# An antibody Fv against a Thermoplasma phosphatase

The target is the probable D-glycero-D-manno-heptose-1,7-bisphosphate 7-phosphatase of Thermoplasma volcanium.

Target, whose residues carry no prefix: MKTLFIDRDGTINKDCPYCHNPSDLFIYPDAVDLLQRYQDDGFRIIIVTNQSGIGRGYFTESQFKEFSDFMNDKLKENGIVISAIYYCPHKPEDSCNCRKPETGLFSEVLEDYKVDIPSSIVVGDRNEIDGEFARRIKLPFRLLRH

Starting Fv, with heavy (H:) and light (L:) chains each numbered sequentially: VH: QVQLQESGPGLVKPSETLSLTCTVSGFSLTSYALHWVRQAPGKGLEWLGVIYPEGDTDYNTPFTSRLTISVDTSKNQFSLKLSSVTAADTAVYYCARGPHQNKSHWGQGTLVTVSS VL: EIVLTQSPDFQSVTPKEKVTITCRASQSVIDSLHWYQQKPDQSPKLLIKHAKILGSGIPSRFSGSGSGTDFTLTINSLEAEDAATYYCQQRISSPITFGQGTKLEIK

Computed backbone of the complex, before any changes:
Amino acid sequence: MKTLFIDRDGTINKDCPYCHNPSDLFIYPDAVDLLQRYQDDGFRIIIVTNQSGIGRGYFTESQFKEFSDFMNDKLKENGIVISAIYYCPHKPEDSCNCRKPETGLFSEVLEDYKVDIPSSIVVGDRNEIDGEFARRIKLPFRLLRH
Amino acid sequence: QVQLQESGPGLVKPSETLSLTCTVSGFSLTSYALHWVRQAPGKGLEWLGVIYPEGDTDYNTPFTSRLTISVDTSKNQFSLKLSSVTAADTAVYYCARGPHQNKSHWGQGTLVTVSS
Amino acid sequence: EIVLTQSPDFQSVTPKEKVTITCRASQSVIDSLHWYQQKPDQSPKLLIKHAKILGSGIPSRFSGSGSGTDFTLTINSLEAEDAATYYCQQRISSPITFGQGTKLEIK
């Protein structure tokens, strides 16, 4: 199945460092439009996100999951279904393999989903993170700016 | 708590169909890739196939004509059917969910013997 | 199909020694290489996920390294309970494949 790999903060929603309260959520209208177009074209949508706030202790994994569920419910009100969220909880100094542009999150998706890789794409708001992630996994990259 | 348990007949006659079920608890069958793996006595691990959340399957090359993997969400089960079995299909059969959250989940395994 | 070749097939080892097991892939698996431990009459148990990530509840004497085609499992002070058969597995491409296994026995 064709897959859209999309960043969360700064791409779908307004970046709010370490925010975890539903009242802090602002979803960009042009991100909603983009997600609707890809879903209508037969893409599944998978979020891949760096969440160092967890590893830094600024919020818990449970708080992250609650915020994510709230965001997914808001997207569903617009007919958008998020198939899954893959995230790296580590600090940059932890030297993990899952913090973008490292490719560990992509490897995890491939274990759980049958991805039509030649027809798939990466969307994000940062060339040096999301663009480099796309380059390493050999997928097209689309920059979404707000 | 994630659990997987294989069940089915331990003895199957040659040329018949081997049929196993894996009963799961603690997770949604439609959210994970679900695998069958076997191990002949004294031998290594052999991957048989997988069923993905959207229902697509991949089977190991030797089994593409004989193997069916399916899901029954109403029973929290997924199954294996292997047709036209021979003595070479004698093995311990495992159901598994792949490594997620740094932990893999395997059933205990069930021995199936193919004998007349 | 991606063939995984482990080395050695068998090794007799002394407690407290450092043990190294290698896995070579016939083509790149990037970091989609997992290590399993299997004791007699038990199901396989995940040791290392994605070449380097320690499985849940796995002792820190186990570590993994490598990327692409050459991977290593290290046991940095062998304990008697580590006597088992060890398998590498790739999951980047169907069919999913295992190495042939490495059996460790205690001297």

Every structure and effect on binding here comes from computational prediction, not from measurement.

## The surface from E111 to K114

How does H:E54Y stack up against its parent, the starting design? Roughly level in predicted binding. In CDR-H2, the glutamate forms a salt bridge with the target's R44 and touches M1 and Y113. Tyrosine lies against Y113 and K114 and hydrogen-bonds to the K114 backbone, apparently an even trade. Only improvements are carried forward, so the parent stays.

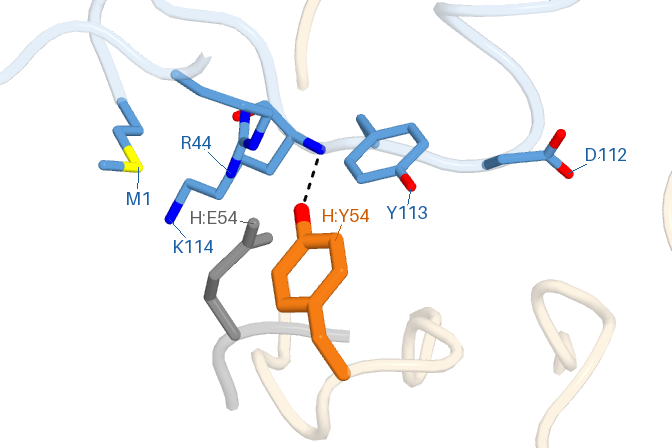
H:E54Y near R44, Y113 and K114, with the old side chain gray, the new one orange and target residues blue. Only one of the repeated predictions is pictured each time, with dashes for its possible hydrogen bonds; the discussion ignores those that don't recur across predictions.

Is L:R91S a neutral change? Yes, as far as predicted binding goes. The CDR-L3 arginine rests against E111 without forming a salt bridge, while serine hydrogen-bonds to it. Elsewhere, L:I30 reaches T103 and R136, and H:H100 replaces H:A33 as a partner for D112. The arginine's charge seems dispensable.

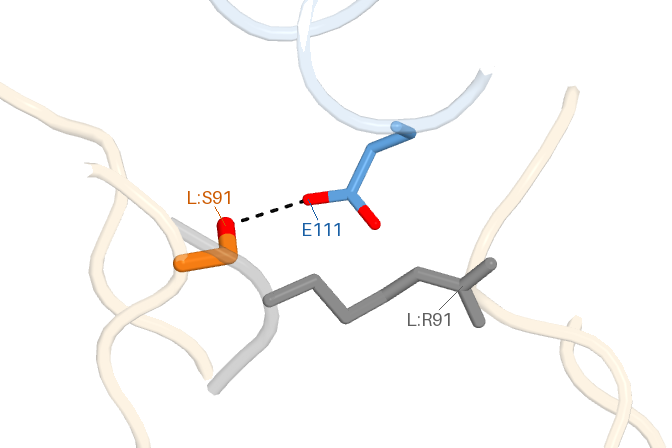
L:R91S beside the target's E111.

What's the verdict on H:Y52E? Unfavourable, with far weaker predicted binding. This CDR-H2 tyrosine lies against Y113 and K114. With glutamate there is no reliable bound arrangement to inspect, but we can infer that a negative charge, even near a lysine, is a poor replacement for the ring's broad surface.

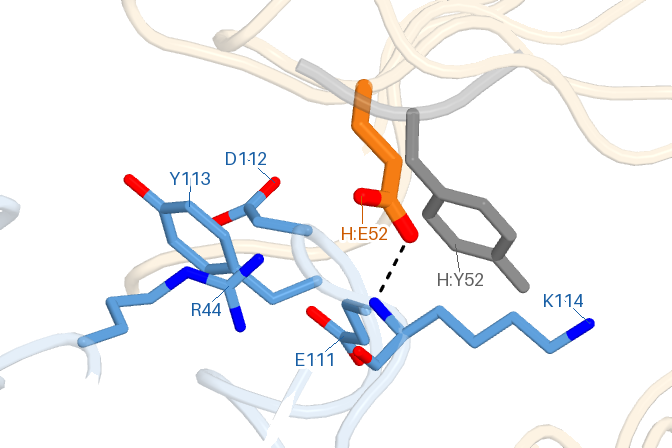
H:Y52E with target residues R44 and E111 through K114.

## The light chain from N97 to E111

What would you expect H:E54F/L:S32R/L:H34V/L:K49S to do to binding? Probably nothing, according to the prediction. In CDR-L1, L:S32 only grazes E111, whereas arginine forms a salt bridge with it, hydrogen-bonds to S107 and contacts L110. Against that, L:V34 gives up a hydrogen bond to E111, the framework's L:S49 loses a salt bridge to E108, and H:F54 keeps Y113 but loses R44 and M1. Gains and losses may cancel, though we cannot weigh them separately.

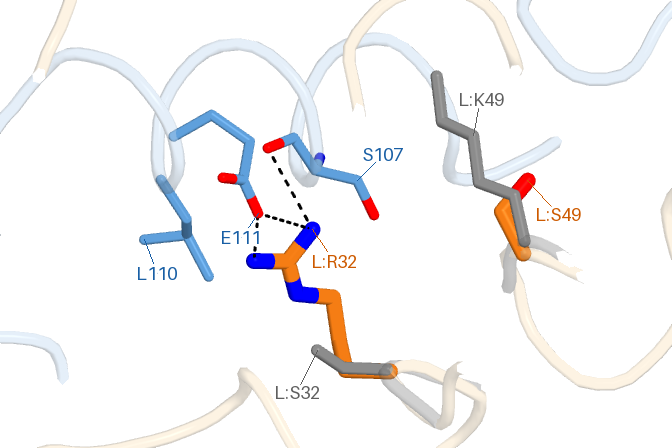
L:S32R/L:K49S with S107, L110 and E111, the old binder laid onto the new pose.

How does L:I53H compare with the parent? About level in modelled binding. The CDR-L2 isoleucine touches N97, and histidine keeps that contact while adding a hydrogen bond. The heavy chain gains hydrogen bonds too, but L:D31 loses S107 and L:R91 loses E111. New hydrogen bonds need not add up to a better interface.

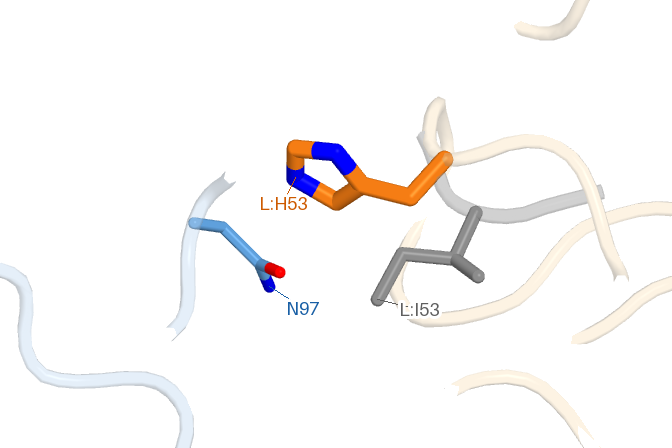
L:I53H beside the target's N97.

## The heavy chain at D112 and Y113

Is H:A33R neutral for binding? No, it is predicted to be highly detrimental. The CDR-H1 alanine sits against D112, so you might picture arginine making a salt bridge there. Yet the variant cannot be placed on the target with confidence. Perhaps a space that suits a methyl group has no room for so long a side chain.

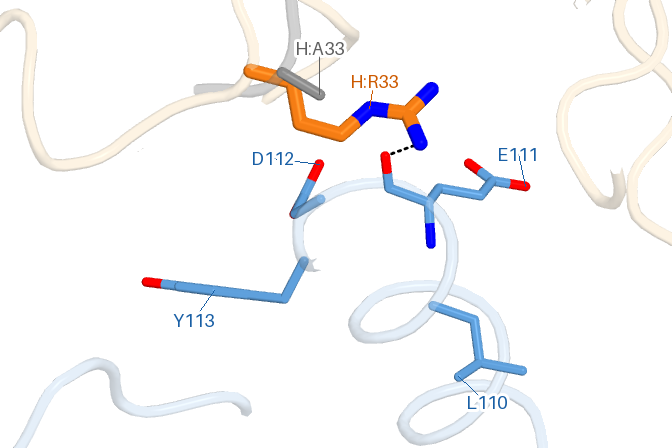
H:A33R with target residues L110 through Y113.

And the verdict on H:Y52Q? Unfavourable: computed binding is much weaker. The tyrosine's contacts with Y113 and K114 again give way to an uncertain complex. Because glutamine is uncharged, charge alone cannot explain both replacements at this position. Loss of the aromatic ring is the likelier common cause.

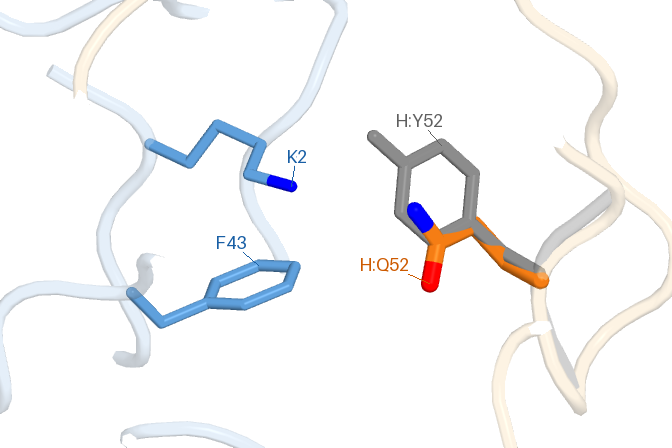
H:Y52Q with the target's K2 and F43, the old binder laid onto the new pose.

## The helix bearing S107 and E111

What should L:H50L do to the strength of binding, if anything? Probably nothing, as the prediction is about the same. The CDR-L2 histidine contacts E108 and hydrogen-bonds to E111. Leucine loses that bond but lies against G104 and E108, while its backbone bonds to N97. These contacts, with new ones from H:S31 and H:H100, may compensate.

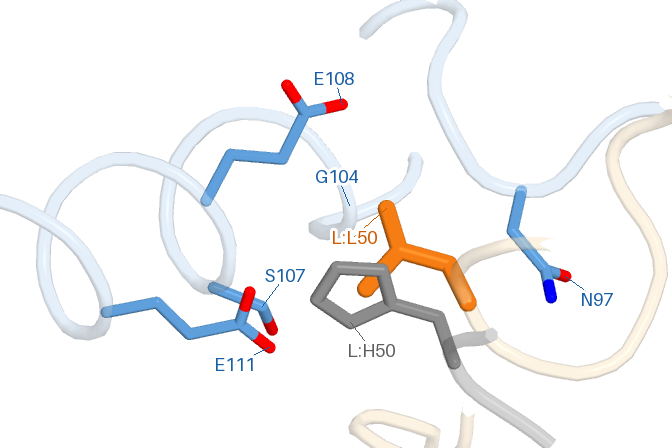
L:H50L among N97, G104, S107, E108 and E111.

How does L:H34R stack up against the parent? Behind it in predicted binding. At the end of CDR-L1, a hydrogen bond to E111 becomes a salt bridge, but the binder shifts on the target. L:D31 loses its bond to S107, and the K114 salt bridge passes from H:D58 to H:D56. Accommodating the longer side chain may cost more than the charge pair returns.

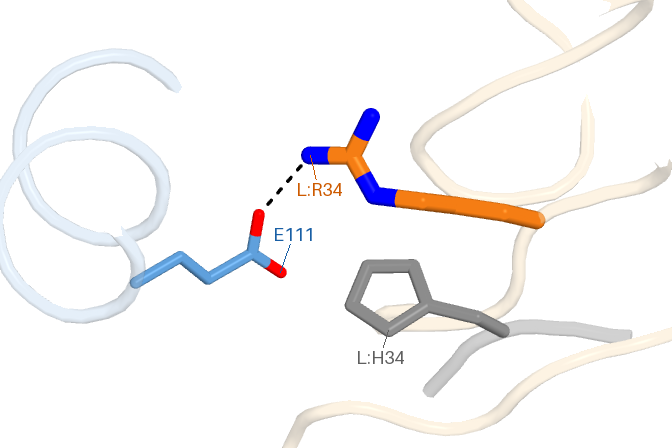
L:H34R beside the target's E111.

Is L:R91F a neutral substitution? No, it brings a large predicted benefit and gives us a new parent. Where arginine touches only E111, phenylalanine spreads across S107, L110 and E111. L:I30 also gains T103 and L:S32 bonds to S107, although H:A33 leaves D112 and the L:K49 salt bridge to E108 goes. Since serine here is neutral, the gain probably comes from the ring covering the helix face and not just from removing arginine.

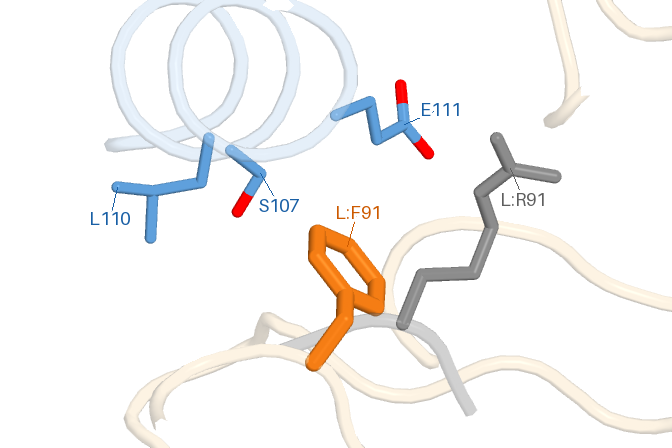
L:R91F with the target's S107, L110 and E111.

## The flanks at F106 and R44

What's the verdict on H:L29I/H:S31G/L:K52S/L:I92L? Neutral, with predicted binding essentially unchanged, so the set is left behind. The first three positions make no lasting contact with the target before or after. In CDR-L3, L:I92 touches L110, while leucine touches F106 instead. H:H100 gains a hydrogen bond to D112 as H:D58 lets go of K114.

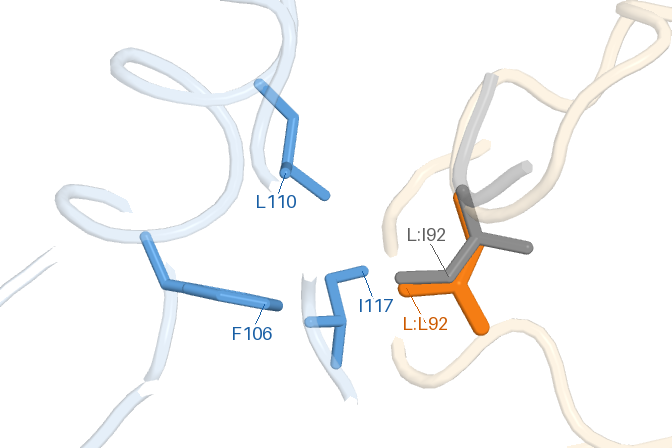
L:I92L with the target's F106, L110 and I117.

What would you expect of H:E54D/L:D31S/L:I53V/L:I92L? Probably stronger binding: the prediction improves, and this becomes the parent. H:D54 keeps the R44 salt bridge on a shorter side chain, L:V53 still touches N97, and L:L92 again trades L110 for F106. L:S31 only brushes T103 and S107, to which aspartate hydrogen-bonds, and H:D58 loses its salt bridge to K114. The contacts do not explain the gain, and no single substitution can claim it.

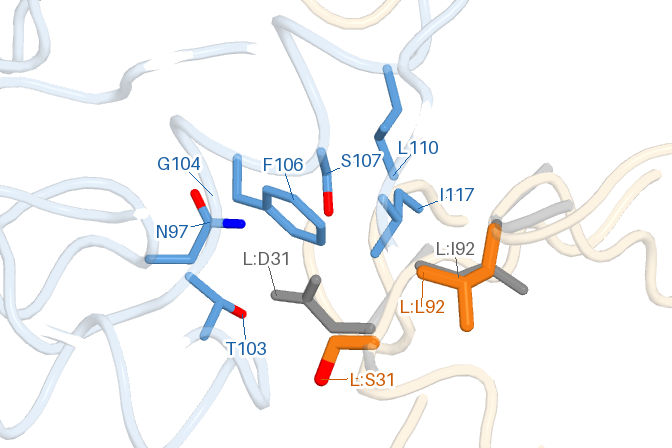
L:D31S/L:I92L with target residues including T103, F106, S107 and L110.

## The helix face and its end at D112

Where does H:P53I stand against this parent? Ahead in predicted binding, and it is carried forward. The CDR-H2 proline hardly reaches D112. Isoleucine rests against it and makes a hydrogen bond between the two backbones. Proline has no amide hydrogen to donate, so replacing it plausibly helps through the main chain as well as the side chain.

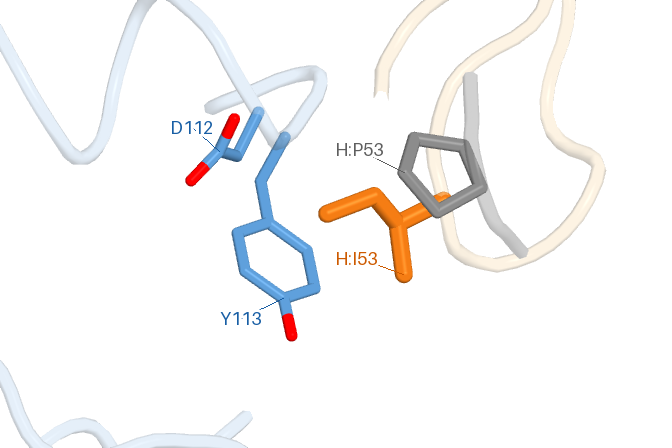
H:P53I beside the target's D112 and Y113.

Is L:S31D/L:S32A/L:V53E/L:F91Y neutral? No, it is detrimental to modelled binding. L:Y91 keeps the ring's contacts and adds a hydrogen bond to E111, L:D31 bonds to T103, and L:E53 still touches N97. However, L:A32 lacks the hydroxyl that bonds to S107, L:H50 loses E111, and L:L92 leaves F106. The tyrosine may compete with L:H50 for E111, but this trial cannot assign the blame.

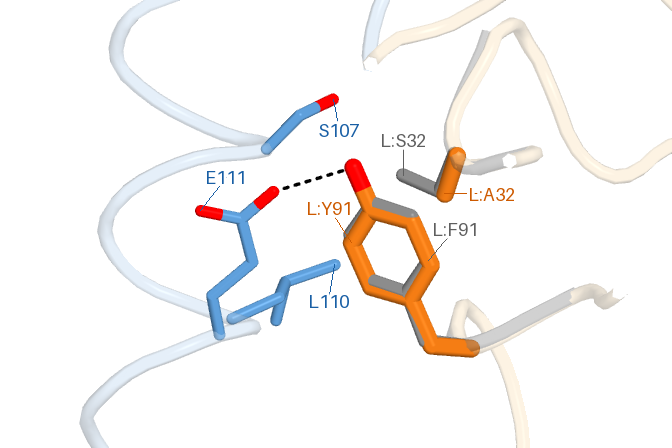
L:F91Y/L:S32A with the target's S107, L110 and E111.

What's the verdict on H:Y52W/H:I53R/L:H34A/L:F91N? Unfavourable, with weaker predicted binding. H:W52 keeps the tyrosine's contacts and adds E111, while H:R53 retains the backbone bond to D112 and adds a salt bridge. But L:A34 loses the hydrogen bond to E111, and L:N91 merely skims the patch that phenylalanine covers. These light-chain losses plausibly outweigh the gains, even with further salt bridges to E111 and K114.

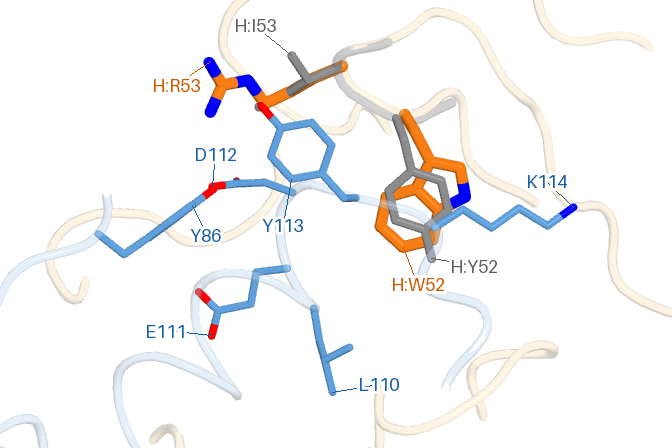
H:Y52W/H:I53R with target residues Y86 and L110 through K114.

## The whole interface

The best design carries H:P53I/H:E54D/L:D31S/L:I53V/L:R91F/L:I92L. Its interface is modelled with confidence, and it is predicted to bind far better than the start.

Its sequence: VH: QVQLQESGPGLVKPSETLSLTCTVSGFSLTSYALHWVRQAPGKGLEWLGVIYIDGDTDYNTPFTSRLTISVDTSKNQFSLKLSSVTAADTAVYYCARGPHQNKSHWGQGTLVTVSS VL: EIVLTQSPDFQSVTPKEKVTITCRASQSVISSLHWYQQKPDQSPKLLIKHAKVLGSGIPSRFSGSGSGTDFTLTINSLEAEDAATYYCQQFLSSPITFGQGTKLEIK

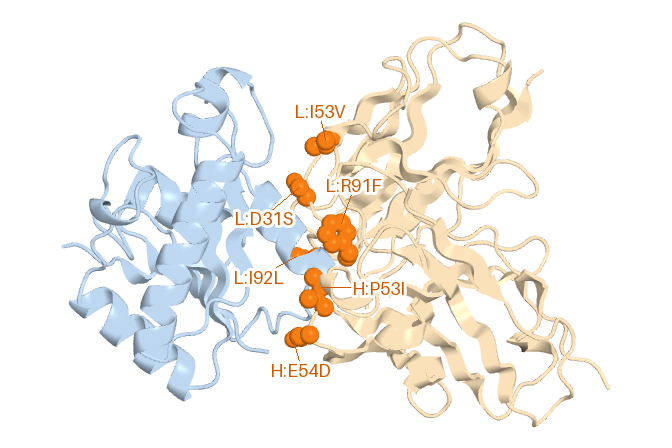
The final complex, with the target pale blue, the binder pale orange and side chains that differ from the start as orange spheres.

So what does this target want from a binder? The predictions favour two aromatic anchors: H:Y52 against D112, Y113 and K114, and L:F91 across S107, L110 and E111. They also favour isoleucine over proline at H:53, where the backbone can then bond to D112.

Around these, the best design has modest polar side chains, with L:S32 bonding to S107 and both L:H34 and L:H50 bonding to E111. Aliphatic L:I30 meets T103 and I137, L:L92 meets F106 and I117, and acidic H:D54 pairs with R44. There is some latitude at H:54, L:50 and L:53, each of which tolerates a quite different side chain.

The predictions argue against glutamate or glutamine at H:52, against arginine at H:33 or L:34, and, less directly, against combinations that trade away L:F91 along with nearby hydrogen bonds. Although this helix is acidic, they favour a close fit against it over additional salt bridges.